User: The target is an anti-anti-sigma factor from Aeromonas.

Target sequence: MESMTYTLNDIQVVVLENEFDAMAVSELRPLFETLSTHPGDILADISDVHFIDSSGIGALVFLYKRLIMNGHQMALVCGPGQPHDLLEMLHIDRVIPCHESLKAYMRSRGMMAAAS

Starting minibinder: SNKNRFSVQEAKELLEKYPELLKLVLKILDEKDNEIIKGYLKQMFKAAESMKDEREAEVAFEILGILARFVN

Folding the sequences together gives this model.
Amino acid sequence: MESMTYTLNDIQVVVLENEFDAMAVSELRPLFETLSTHPGDILADISDVHFIDSSGIGALVFLYKRLIMNGHQMALVCGPGQPHDLLEMLHIDRVIPCHESLKAYMRSRGMMAAAS
Amino acid sequence: SNKNRFSVQEAKELLEKYPELLKLVLKILDEKDNEIIKGYLKQMFKAAESMKDEREAEVAFEILGILARFVN
């Protein structure tokens, strides 16, 4: 599993790729434990994830739960595909906001310039 | 492996067939009290145990495993 992190203003972004399954969750556990104590909002960008399973969704829910307990928000970037369809089917998108793109997320946060 | 768990279509069919299970999913997602969530999870467990179709029970247990992560 490949991952990277960067900061967007005061938001910590984690980018996941390929398959977010049990193996990926195991490899990324130290990162997710660190993110779970992050003193700010988190965006998980899964737009390049082609497949997610119950382990992957469980990891996202774990992170979400820890962040809201600490008074912070979590959102996803998740375009069309299997991960979006599974999250929607389980209604998890009602709990963890899902955006179709980074641009859509930034717009929702008022981070876009006034130009369209 | 993770690839044998369940598909989106299997989850859709299960929740359409068992609307009481869907209600429990939604209650868990809206609830913050760990003990109340555990109660809903126990109800889901009993529902899955009672299913005659073995594959349907497997999918229900996988969904239950995801939702158990909402308990601290």

Reply: Every structure and binding effect discussed here is computed rather than measured.

User: With the starting binder as the reference, what does I66V in helix 4 do?

Reply: Predicted binding is weaker. I66 rests against the target's S54 and I57, while the mutant has no reliable pose. Valine, one carbon smaller, may fill that space less well.

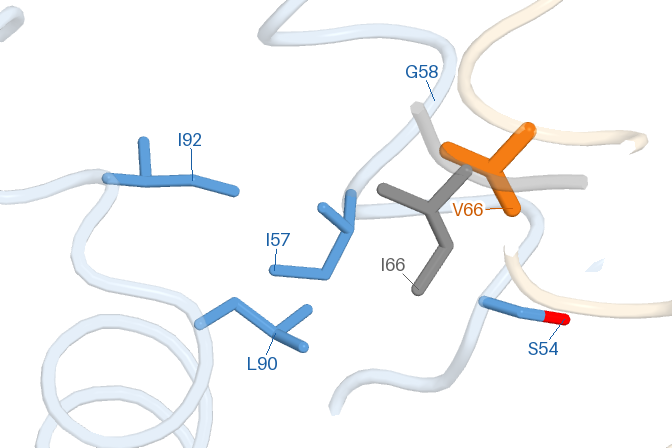
I66V near target S54, I57, G58, L90 and I92, with the old side chain gray, the new orange and target residues blue. In every panel, a dashed line is a polar contact in that particular model; the text counts only contacts that most of the models share.

User: And K12V in helix 1?

Reply: It scores far below the reference. K12 lies against target M89, probably through its long hydrocarbon stem, which valine cannot match. The mutant's placement is uncertain.

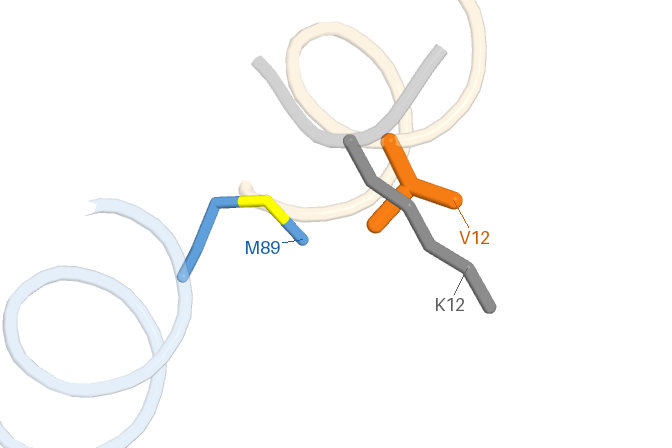
K12V beside target M89.

User: What about L22E/E62D, in helices 2 and 4?

Reply: The pair is predicted to be beneficial and becomes the reference. L22 only grazes target H91, whereas E22 hydrogen-bonds to it. The shorter D62 loses a hydrogen bond to target S54. Binder L26 and F70 also gain contacts with target R94 and Y64, respectively. Neither mutation can be credited alone.

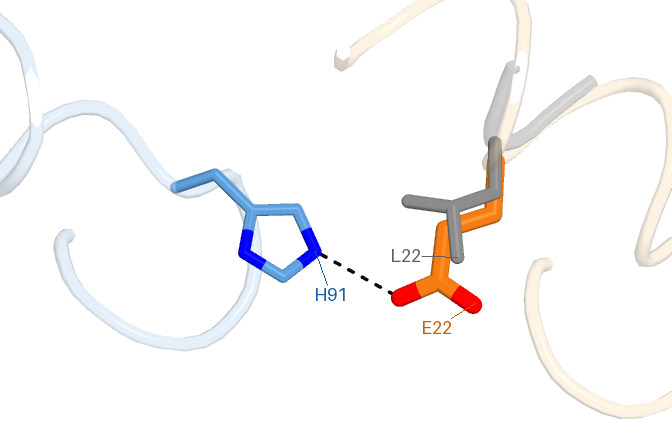
L22E beside target H91.

User: How does L26T/L29Y in helix 2 fare?

Reply: Predicted affinity decreases sharply. Together the leucines cover target H91, R94 and V95, and no dependable complex emerges without them. Threonine may be too small, tyrosine too bulky, or both.

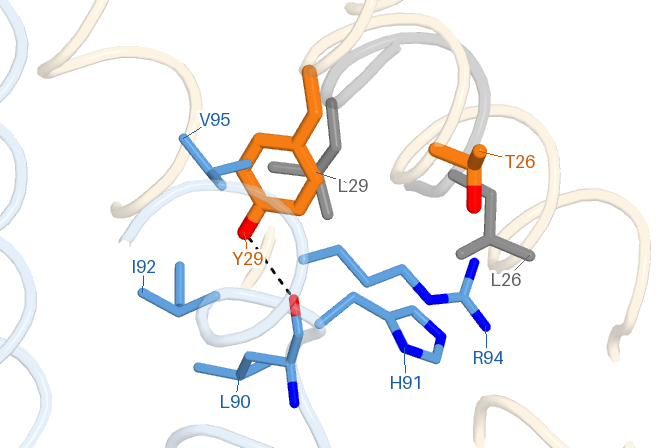
L26T/L29Y near target L90, H91, I92, R94 and V95.

User: And V8R/F70E, in helices 1 and 4?

Reply: It greatly underperforms in silico. V8 sits against target D85, L86 and M89, while F70 contacts target V61, Y64, K65, I92 and V95. The mutant's pose is unresolved, but charges plausibly suit these largely nonpolar patches poorly.

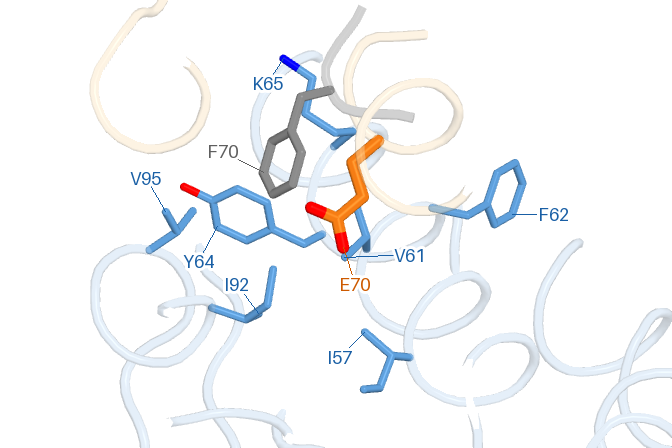
F70E laid onto the reference pose, near target V61, Y64, K65, I92 and V95.

User: What happens with E22G in helix 2?

Reply: Predicted binding is much weaker, with no clear pose. Glycine removes the side chain that hydrogen-bonds to target H91 and may also loosen the helix.

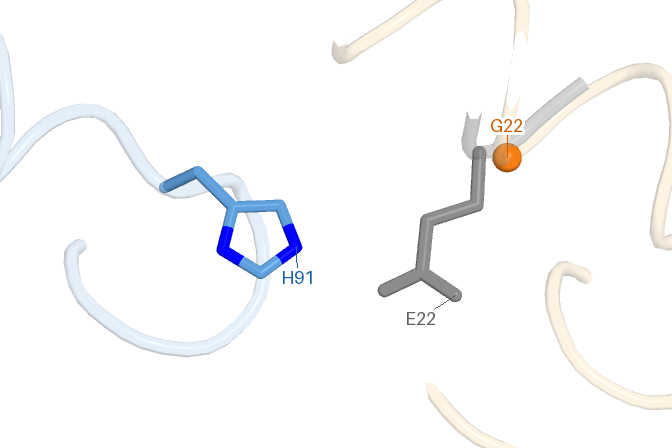
E22G beside target H91.

User: And D30L, in the same helix?

Reply: It is predicted to be strongly deleterious and cannot be placed reliably. D30 has no stable contact with the target, so contacts do not explain this.

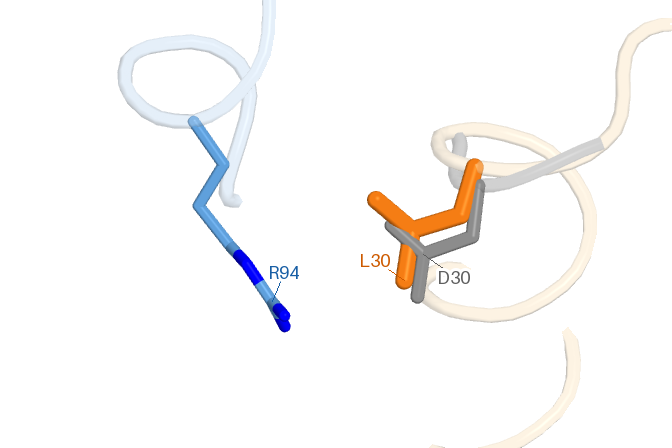
D30L laid onto the reference pose, near target R94.

User: What does V8Q in helix 1 do?

Reply: It scores far below the reference. Valine nestles against target D85, L86 and M89, whereas the mutant has no settled pose. Longer, polar glutamine seems ill suited to this spot.

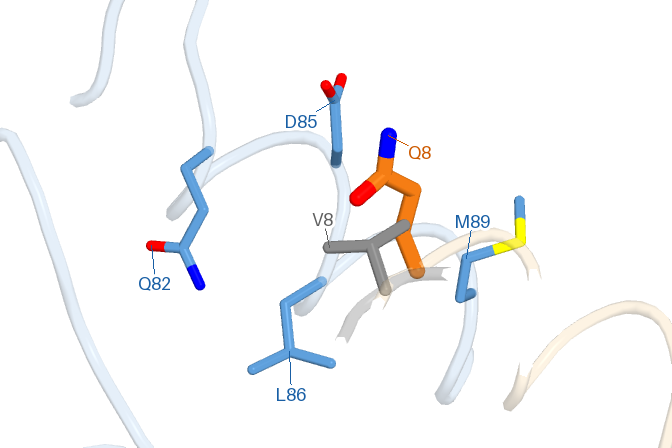
V8Q near target Q82, D85, L86 and M89.

User: And L15F, also in helix 1?

Reply: Predicted affinity increases greatly, making this the reference. L15 just brushes target M89, but F15 presses against both M89 and L90, probably burying more hydrophobic surface.

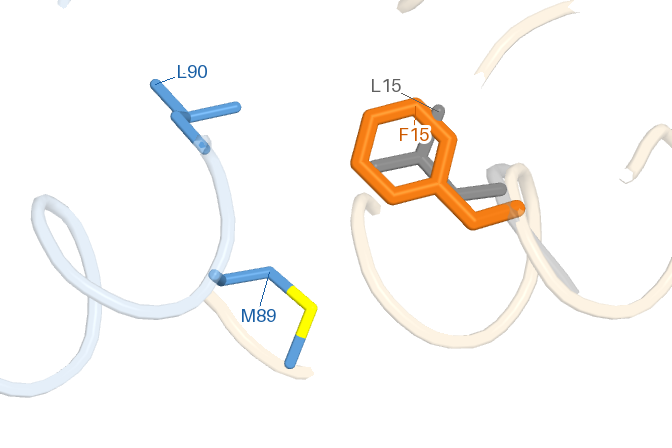
L15F beside target M89 and L90.

User: How about V25I in helix 2?

Reply: It is predicted to be neutral, so V25 stays. Both side chains merely skim target L90 and H91. A salt bridge from binder R5 to target D53 disappears without evident cost.

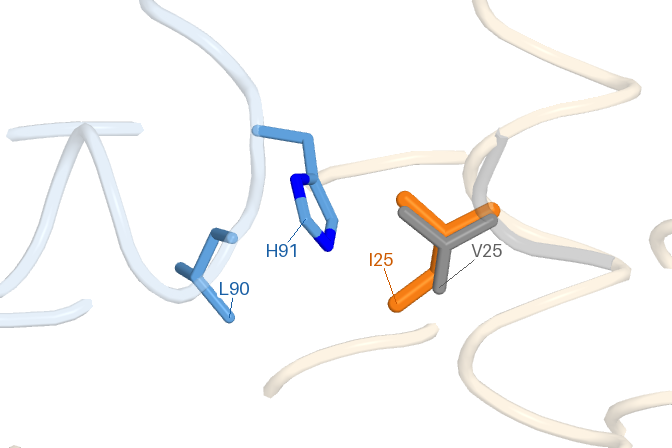
V25I near target L90 and H91.

User: What about F15M in helix 1?

Reply: Predicted binding is far weaker. Methionine keeps contact with target M89 but loses L90, and binder V8 loses M89. Like leucine, it apparently cannot span this patch as the ring does.

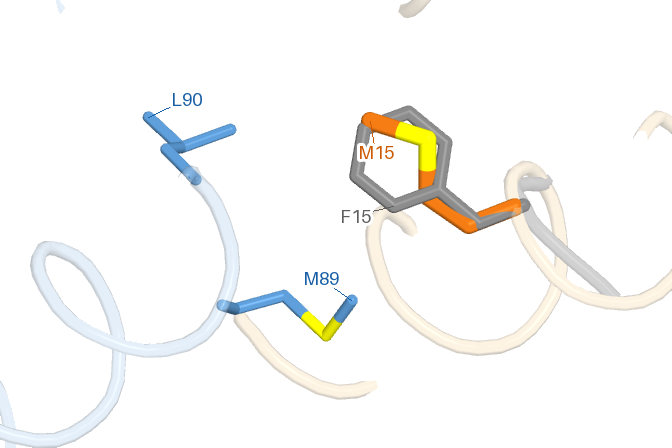
F15M beside target M89 and L90.

User: And L26Y/I63W, in helices 2 and 4?

Reply: This mutant underperforms by a wide margin in silico. L26 meets target H91 and R94, and I63 meets target L90. No convincing pose is found with the aromatics, either of which may crowd the interface.

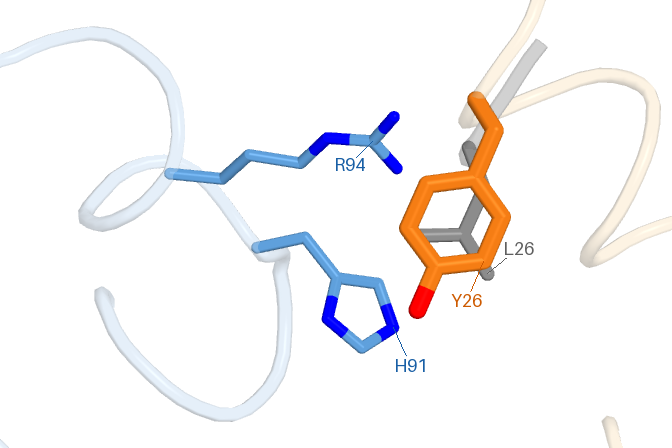
L26Y near target H91 and R94.

User: What of F6V/V8M, in the opening loop and helix 1?

Reply: Predicted affinity decreases substantially. F6 lies on target L86 and L90, while V6 hardly reaches L86. M8 retains target D85 and M89 but loses L86. Binder R5 switches its salt bridge from target D53 to E19, and binder D62 gains contact with target S54. Thinner packing around L86 is a likely cause.

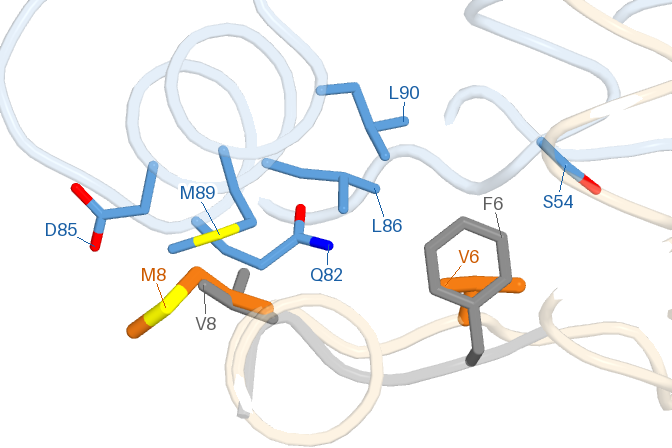
F6V/V8M near target S54, Q82, D85, L86, M89 and L90.

User: And Y18F, in the loop after helix 1?

Reply: It scores level with the reference and is not kept. Neither residue steadily contacts the target, so the hydroxyl appears unimportant.

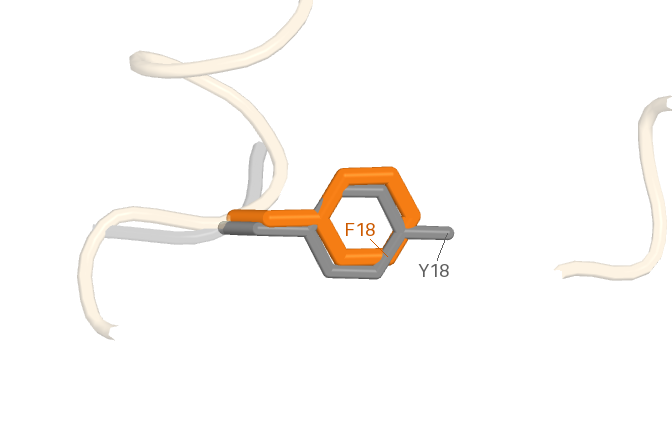
Y18F, with no target residue close enough to draw.

User: How does V8W/F70W, in helices 1 and 4, compare?

Reply: It is predicted to be highly deleterious. W8 keeps valine's partners. W70 retains the backbone hydrogen bond to target K65 but loses packing against K65 and I92, and binder R69 loses target V61. Either tryptophan may be too large to seat closely.

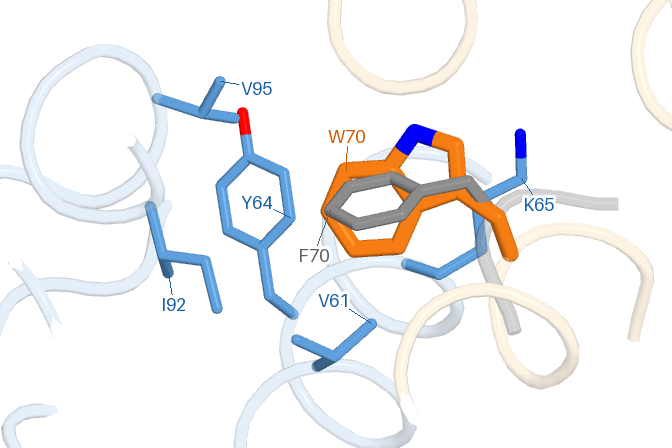
F70W near target V61, Y64, K65, I92 and V95.

User: What about D62A/L67F in helix 4?

Reply: Predicted binding is stronger, and this becomes the reference. Neither original residue holds a steady contact. Now A62 lightly touches target S54, and F67 reaches the hydrophobic target residues L90 and I92. Binder N4 gains packing with target D53 and a hydrogen bond to S54, binder R5 trades D53 for E19, and binder F6 loses L90. The ring plausibly helps, but its effect is not isolated.

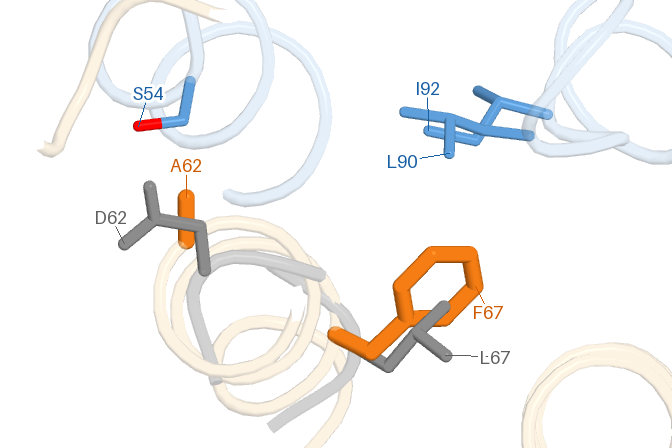
D62A/L67F near target S54, L90 and I92.

User: And R69F, also in helix 4?

Reply: Predicted affinity is essentially unchanged, so R69 stays. Both residues lie against target G58 and V61, and the ring's added contact with target F62 brings no clear benefit.

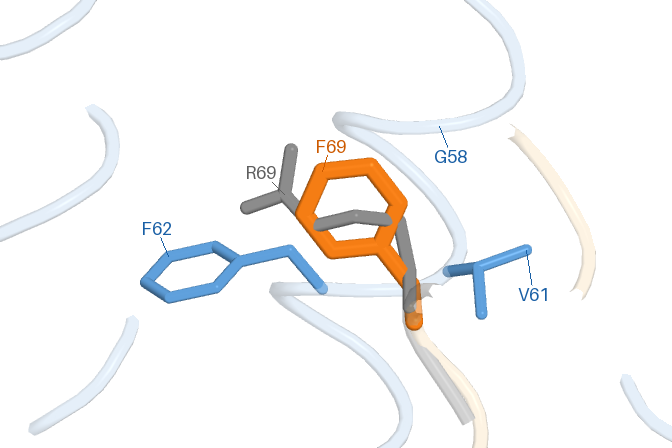
R69F near target G58, V61 and F62.

User: Which design ranks highest overall?

Reply: The one carrying L15F/L22E/E62A/L67F. It scores far above the start, and its interface is confidently predicted.

Final sequence: SNKNRFSVQEAKELFEKYPELEKLVLKILDEKDNEIIKGYLKQMFKAAESMKDEREAEVAFAILGIFARFVN

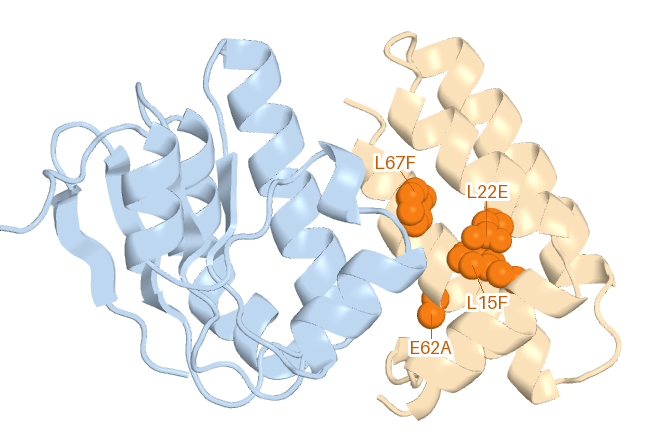
The final complex, with the target pale blue, the binder pale orange and the L15F/L22E/E62A/L67F side chains as orange spheres.

User: What does this target want from a binder?

Reply: The predictions favor closely fitted hydrophobic side chains over target L86, M89, L90, I92 and V95. On the binder, that means compact valine at 8, a long side chain at 12 and phenylalanine at 15. Paired mutations also support phenylalanine at 6, 67 and 70 and aliphatic residues at 26, 29 and 63, though less directly. Isoleucine is preferred to valine at 66, against target S54 and I57.

Polar contacts complete the modelled interface. Binder E22 hydrogen-bonds to target H91, binder N4 to target S54 and S55, and binder R5 forms salt bridges with target E19 and D21, although N4 and R5 are untested by mutation. Binder positions 18, 25 and 69 tolerate the substitutions tried.

The predictions argue against long or polar residues at 8, glycine at 22, leucine at 30 and shortening side chains that already reach the target. Added bulk looks most useful where a residue falls short, as at 15 and 67, and is neutral or unfavorable in the mutants that enlarge one already well packed.